A binder for this MutT/nudix family protein from Vibrio has to recognize a chemically mixed surface. The target's amino terminus lies beside two loops and short stretches of strand, where nonpolar side chains, exposed backbone and charges of both signs sit close together. The problem is to cover the nonpolar parts without leaving a polar group buried and unpartnered.

Target sequence: MKHLSKAIVVQDGKVLVQETVKSSSGAKVIDFPLGRVSDNESATDAARKLIVESDSNNVQHAATFSGVNEKGGRTYYAIFKADAQVKLKLAQSDMPESTRWVAPKDLPLNDFYAEDIDFIKTHLPQYS

Starting sequence of the 77-residue minibinder: MRYESFEEFERDVYEVADYMVKNHPRFKEAYAQRMARARAEAAGLSESERRRRVAEAAYLLLDEFAEIVEREEREQQ

Predicted starting complex, target first:
């Protein structure tokens, strides 16, 4: 099964998102930092590895949600709250990306993968 | 992925398989055949071993289809 984990990083009432391109069409899409979950780790641990930080005590896991994905597995959404003063860096990706901090109410839902919209509407507002 | 229990693994596998059956006709046909074969091969085993064998067969088919889907996406580009 193909499990994906997305790091939902919340700081100062904003969530970190990445602009990327869909492999199937080349169209712009907005996503969260993501990685595959290996056989010997939890989905939350896989998402935490996407966050490069100097002190793990300044980024706290709040909750993890999930749903079935279109790729024969599950997508997990692991929510991390970072203290206001923490500097965060993401692990590099092979894909071009542009990251920015966006308040959840300002997220352009039409630009996300359809499968992520339920998480964004249902769960994300409670943690931002 | 590390699971806390067999029951968690079993639930996750069947939830994904159910989605794939509803949304991918080729998976639906392959799944019916693979599950029937796994159940037949597990005949005579204990209930717990039969459940494990059948869930593992579903997992393996999901892996095979994930590879097929990735290949088809590359060929469309």
């Amino acid at each position: 099964m193909k499990h994906l984990s997305k790091a939902i990083v919340v700081q100062d009432g904003k969530v970190l998102v990445q602009e990327t391109v869909k492999s199937s069409s080349g169209a712009k899409v907005i996503d969260f930092p993501l990685g595959r979950v290996s056989d010997n780790e939890s989905a939350t641990d896989a998402a935490r590895k996407l966050i490069v930080e100097s002190d793990s005590n300044n980024v706290q896991h709040a909750a993890t949600f999930s749903g079935v994905n279109e790729k024969g597995g599950r997508t997990y959404y692991a929510i991390f709250k970072a203290d206001a003063q923490v500097k965060l860096k993401l692990a590099q990706s092979d894909m071009p990306e542009s990251t920015r901090w966006v308040a959840p109410k300002d997220l352009p839902l039409n630009d996300f993968y359809a499968e992520d919209i339920d998480f964004i509407k249902t769960h994300l507002p409670q943690y931002s | 992925m590390r699971y806390e229990s067999f029951e968690e693994f079993e639930r996750d596998v069947y939830e994904v398989a159910d989605y794939m059956v509803k949304n991918h006709p080729r998976f639906k046909e392959a799944y019916a055949q693979r599950m029937a074969r796994a159940r037949a091969e597990a005949a005579g085993l204990s209930e717990s071993e039969r459940r494990r064998r059948v869930a593992e067969a579903a997992y393996l088919l999901l892996d095979e289809f994930a590879e097929i889907v990735e290949r088809e996406e590359r060929e469309q580009q």

Every structure and binding outcome here comes from computation, not experiment. Each mutant is built on the baseline, the best design up to that point, and compared with it.

At the outset, the binder's amino-terminal loop forms backbone hydrogen bonds with target Ser38 and Glu41. Its first helix lies along target Val68 to Arg74, and its third helix meets target Met1 and Lys2.

The predicted affinity of the E15W mutant comes out behind that of the baseline. Binder Glu15, on the first helix, forms a salt bridge with target Arg74. Tryptophan replaces the carboxylate with a bulky neutral ring, and no reliable binding arrangement emerges. The lost charge pair is a plausible cause, though crowding could contribute.

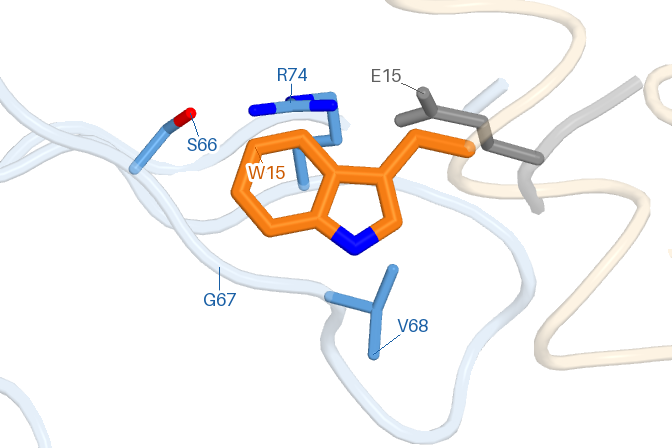
E15W near target Val68 and Arg74, with the old side chain in gray, the new one in orange and target residues in blue. Throughout, dashed lines are the polar contacts of just the one model drawn; the text follows the consensus of the predictions, so the two can differ.

The binder carrying E15R+Y59F shows a predicted loss of affinity. Arginine puts a positive charge where Glu15 paired with target Arg74, while phenylalanine removes the hydroxyl from binder Tyr59, a third-helix residue resting against target Met1. The complex cannot be modelled with confidence. Repulsion between the arginines would fit the previous result, but the two substitutions cannot be judged separately.

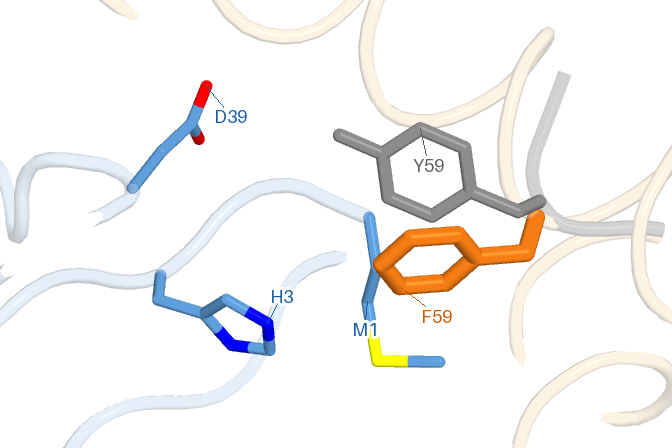
Y59F with target Met1, His3 and Asp39.

The L62A+E70Q mutant is predicted to leave the binder about as able to bind the target as before. Both positions are on the third helix. Alanine still touches target Met1, as leucine did, and glutamine stays against target Lys2 although the salt bridge is gone. Binder Val16 also loses contact with target Gly72. Apparently the interface can absorb a smaller nonpolar residue and a neutral amide here, but with no gain the starting design remains the baseline.

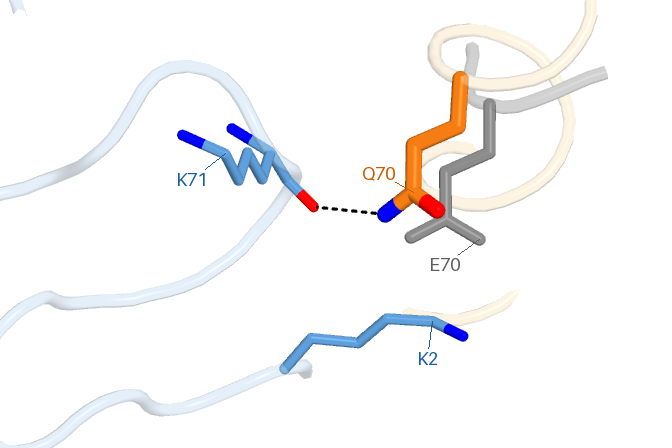
E70Q with target Lys2 and Lys71, the old binder laid onto the new pose.

The Y19E mutant is computed to be a weaker binder than the baseline. The ring of binder Tyr19, on the first helix, lies against target Val68 and Glu70. Glutamate offers less surface to the valine and brings a negative charge toward an acidic neighbor. Either effect could explain why the mutant finds no dependable pose.

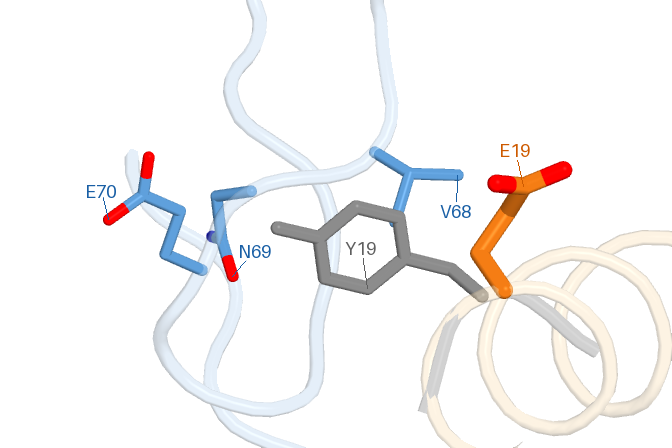
Y19E, laid onto the earlier pose, with target Val68, Asn69 and Glu70.

The D63F mutant probably binds the target worse, according to the model. Binder Asp63, on the third helix, makes a hydrogen bond to the backbone of target Met1. Phenylalanine cannot supply that bond and needs more room, and the placement of the binder becomes uncertain. The result suggests that the backbone of this methionine calls for a polar partner, however greasy its side chain.

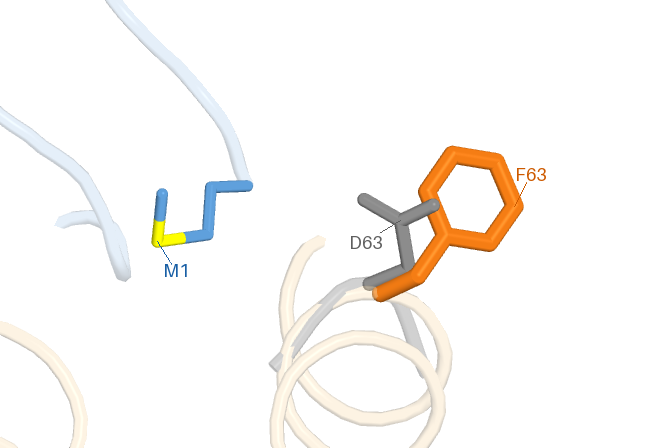
D63F, laid onto the earlier pose, with target Met1.

According to the prediction, V16I makes the binder far better at holding the target. Binder Val16, on the first helix, touches target Met1, Val68, Gly72, Gly73 and Arg74. Isoleucine keeps only the contacts with Val68 and the glycines. Elsewhere, binder Glu15 comes against target Val68, and binder Asp12 loses its hydrogen bond to target Tyr76. These contacts alone do not explain so large a gain. Glycines leave their backbone open to close approach, so the extra methylene may give a snugger fit there. V16I becomes the baseline.

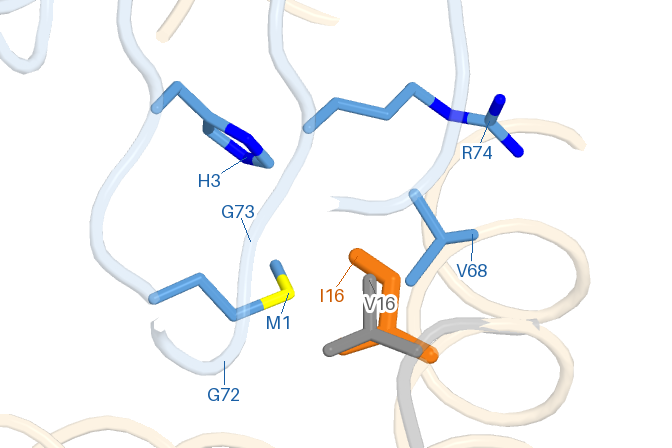
V16I with target Met1, Val68, Gly72, Gly73 and Arg74.

The modelled affinity of the M1V mutant comes out ahead of the baseline. The binder's own Met1 sits against target His3, Val37 and Tyr76, with backbone hydrogen bonds to target Ser38 and Asp39. Valine preserves the side-chain contacts and the bond to Ser38 but gives up the bond to Asp39, while binder Arg2 gains contact with target Asn40. A short, branched side chain may occupy this niche at less cost in flexibility than methionine. M1V joins V16I in the baseline.

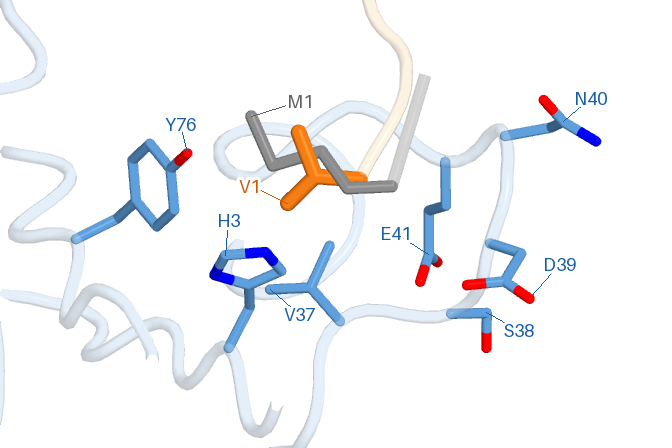
M1V with target His3, Val37, Ser38, Asp39 and Tyr76.

The binder carrying F65W shows essentially no change in predicted affinity. Neither phenylalanine nor tryptophan at this third-helix position keeps a persistent contact with the target. The larger ring seems to add nothing to the interface, and it is not retained.

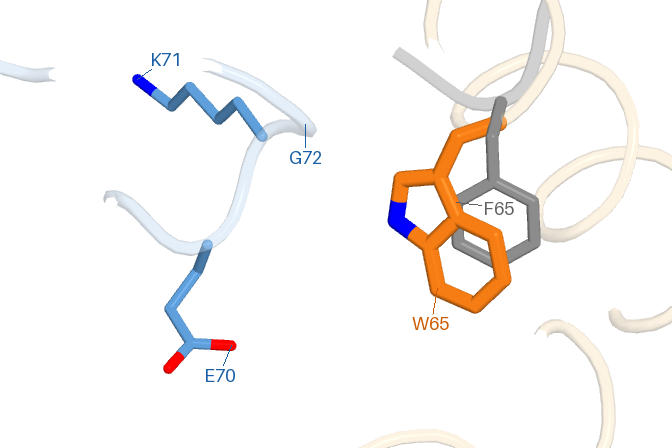
F65W with target Glu70, Lys71 and Gly72.

The M20S mutant is expected to leave the binder much less able to bind the target. Binder Met20, one helical turn beyond Ile16, reaches target Gly72. Serine is short and polar, and with it the model no longer settles on a bound arrangement. The long nonpolar side chain probably helps cover the glycine turn, and may also support the binder's own fold.

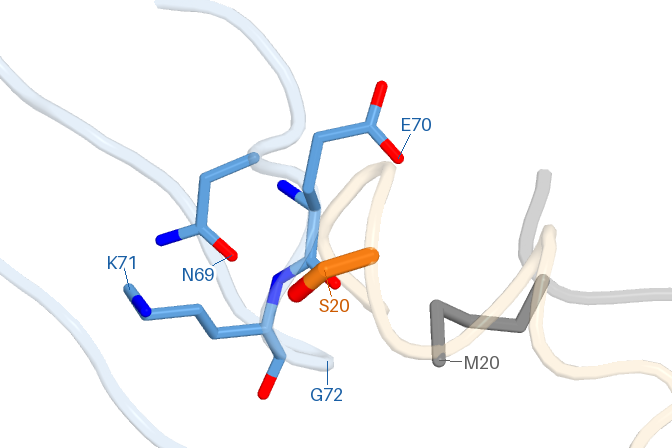
M20S, laid onto the earlier pose, with target Glu70, Lys71 and Gly72.

The Y19F mutant is, by calculation, a roughly equivalent binder. In the present baseline, binder Tyr19 both lies against target Val68 and Glu70 and forms a hydrogen bond with the latter. Phenylalanine loses the bond but keeps the packing. Taken with Y19E, this suggests that the ring matters more than the hydroxyl. Tyrosine stays in the baseline.

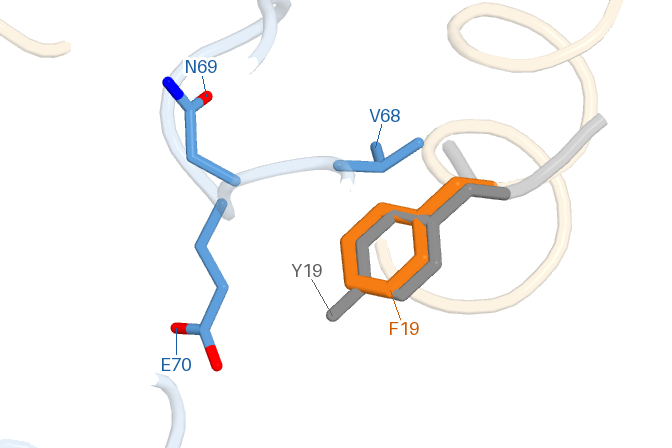
Y19F with target Val68, Asn69 and Glu70.

The Y59V+E70Q mutant is predicted to bind far worse, and it has no well-defined pose. Valine removes the ring that binder Tyr59 lays against target Met1. Glutamine removes the charge of binder Glu70, which now pairs with target Arg36 as well as Lys2. Since E70Q was tolerated earlier, suspicion falls on Y59V, although that tolerance was seen in a different background.

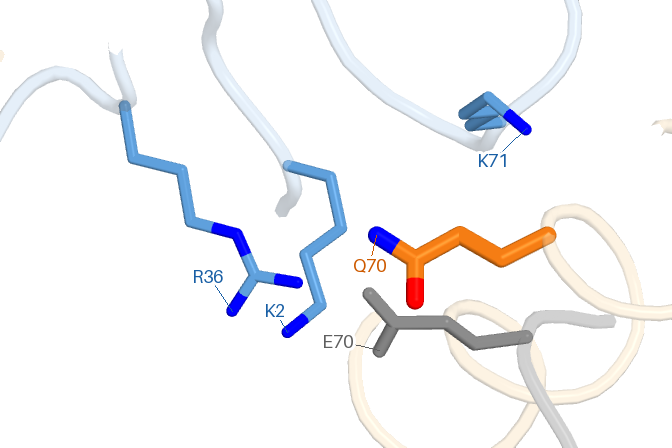
E70Q, laid onto the earlier pose, with target Lys2, Arg36 and Lys71.

In the model, M20A makes the binder much worse at holding the target. As with serine, the complex becomes too uncertain to describe. Alanine has no hydroxyl, so polarity alone cannot account for both results. What the two share is a side chain probably too short to reach target Gly72 as methionine does.

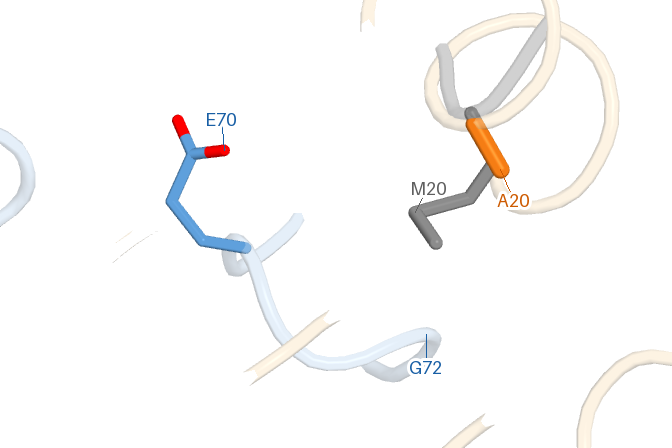
M20A, laid onto the earlier pose, with target Glu70 and Gly72.

The computed affinity of the E73P mutant comes out about even with the baseline. Binder Glu73, near the end of the third helix, forms a salt bridge with target Lys71. Proline makes no lasting contact, while binder Glu70 gains packing against target Lys2. A peripheral ion pair may be worth little, and a helix-breaking residue may do little harm so near the chain's end. The baseline keeps Glu73.

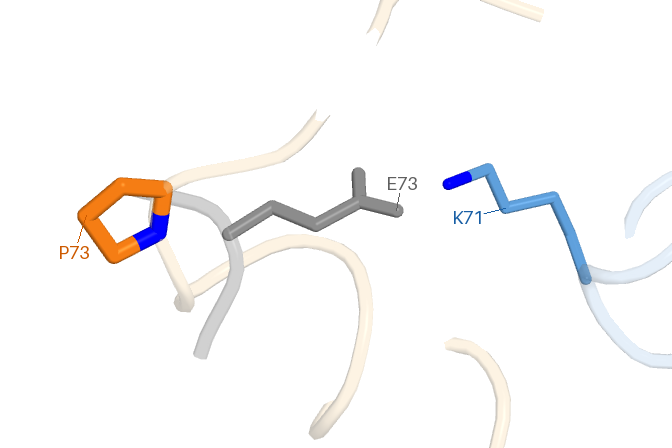
E73P with target Lys71.

The binder carrying I16V+Y59V shows a large predicted loss of affinity, with no trustworthy model of the complex. The first substitution reverses the favorable change against target Val68, Gly72 and Gly73, and the second again takes the aromatic ring away from target Met1. The reversion alone would be expected to cost a good deal, so this mutant says little more about Tyr59.

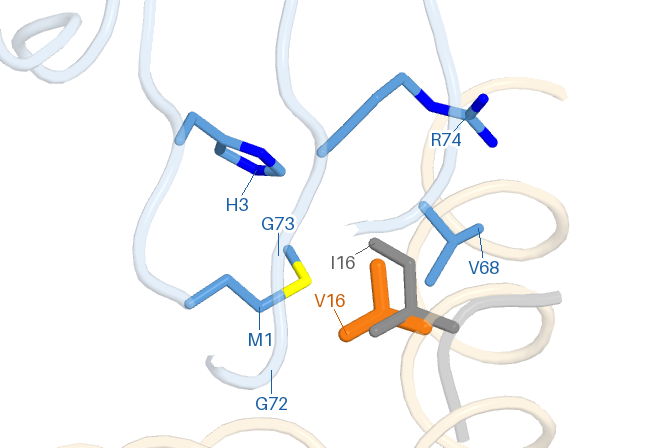
I16V, laid onto the earlier pose, with target Val68, Gly72 and Gly73.

The R2P+M20R mutant is predicted to leave the binder far less able to bind. Binder Arg2 touches target Asn40 and shares a backbone hydrogen bond with target Glu41. Proline lacks an amide hydrogen and restricts the backbone, which could disrupt that pairing. At position 20, arginine has the length of methionine and more, but brings a charge to a nonpolar contact with target Gly72. The pose is unresolved, and either substitution could be responsible.

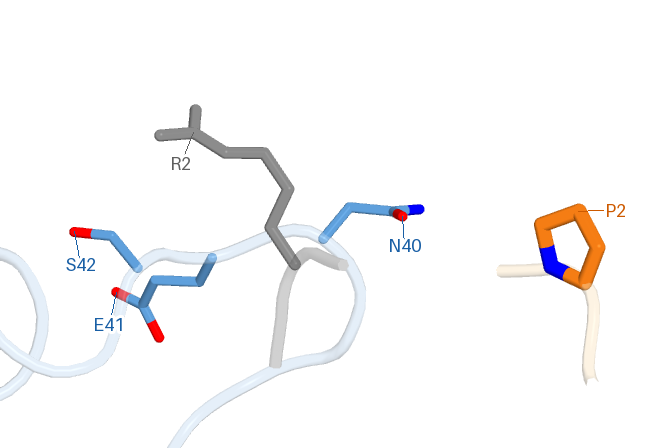
R2P, laid onto the earlier pose, with target Asn40, Glu41 and Ser42.

The Y19H+A66G mutant is computed to be a stronger binder than the baseline. Histidine reproduces the contacts of tyrosine, lying against target Val68 and Glu70 and hydrogen bonding to the glutamate. Position 66, on the third helix, only grazes target Lys2 and Lys71, whether alanine or glycine. The new contacts appear elsewhere: binder Tyr3 and Phe9 meet target Met1, and binder Met20 reaches target Glu70. Smaller side chains may let the helices settle closer, but neither substitution can be credited alone. Both enter the baseline.

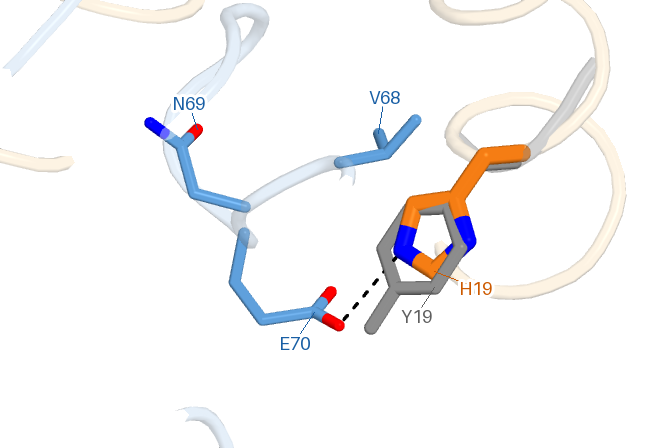
Y19H with target Val68, Asn69 and Glu70.

The L62Q+E70R mutant is expected to bind the target far worse, and no convincing pose is found. Binder Leu62 now touches both target Met1 and Gly72, and glutamine puts a polar amide into that packing. Arginine reverses the charge of binder Glu70, which was paired with target Lys2. The milder L62A+E70Q was tolerated, so added polarity, charge repulsion or both may be the cause.

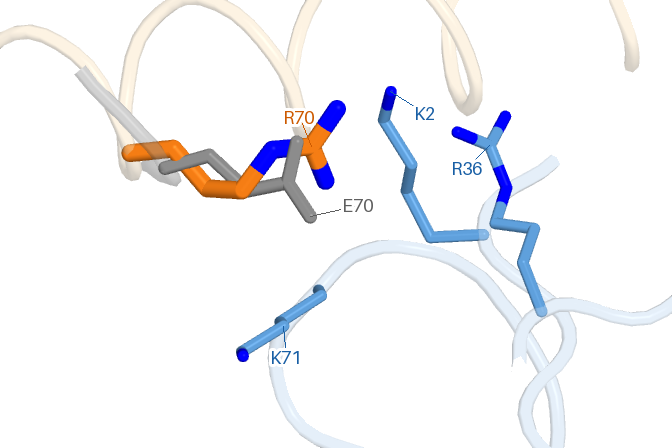
E70R, laid onto the earlier pose, with target Lys2, Arg36 and Lys71.

According to the prediction, L62E makes the binder much worse at holding the target. Glutamate only brushes target Met1 and Gly72, where leucine sat firmly. Although binder Ile16 gains contact with target Met1, binder His19 and Met20 lose their packing against target Glu70, and binder His24 loses its hydrogen bond to it. A carboxylate is costly to strip of water, and placing one here seems to loosen the neighboring interface too. The baseline is unchanged.

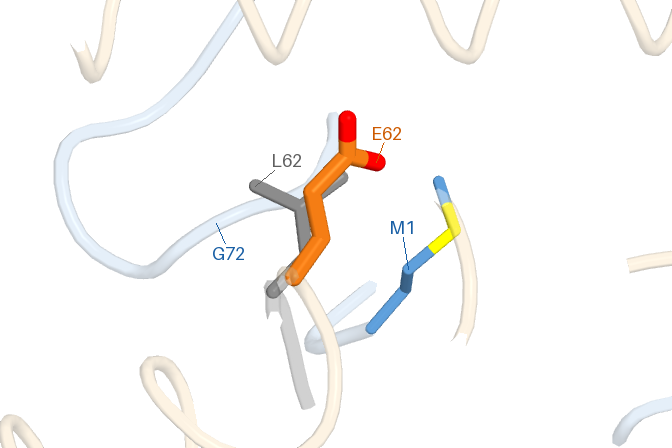
L62E with target Met1 and Gly72.

The best design overall carries M1V+V16I+Y19H+A66G. It is predicted to bind far better than the starting design, and its interface is modelled with confidence.

Final sequence: VRYESFEEFERDVYEIADHMVKNHPRFKEAYAQRMARARAEAAGLSESERRRRVAEAAYLLLDEFGEIVEREEREQQ

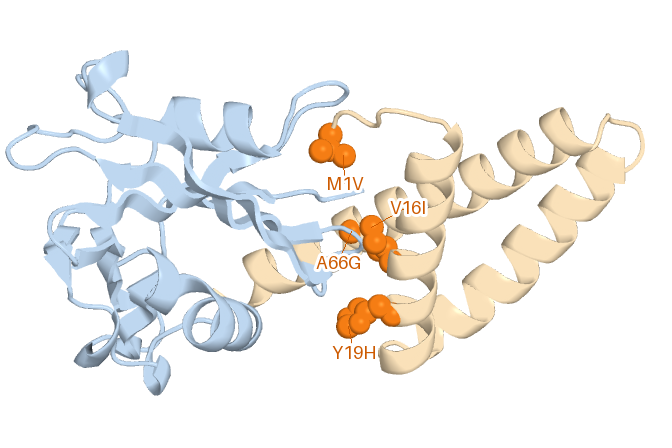
The final complex, with the target in pale blue, the binder in pale orange and the side chains that differ from the start as orange spheres.

The predictions favor a binder that covers target Met1 and the stretch from Val68 to Gly73 with closely fitting, uncharged side chains. On the first helix, that means isoleucine at 16, a long nonpolar residue such as methionine at 20, and a ring at 19, where tyrosine and phenylalanine are comparable and histidine does well in company with Gly66. On the third helix, position 62 should stay nonpolar, and Tyr59 is best kept, although it was never changed alone. At the binder's amino terminus, valine is preferred to methionine, in a loop whose backbone pairs with target Ser38 and Glu41.

Around this core, the models favor keeping binder Glu15 opposite target Arg74 and binder Asp63 against the backbone of target Met1. The charges at binder positions 70 and 73 appear more dispensable, and a larger ring at 65 offers nothing. The changes to avoid are short side chains at 20, acidic ones at 19 or 62, and bulky aromatics at 15 or 63. On the weaker evidence of paired substitutions, so are proline at 2 and positive charges facing target Arg74 or Lys2.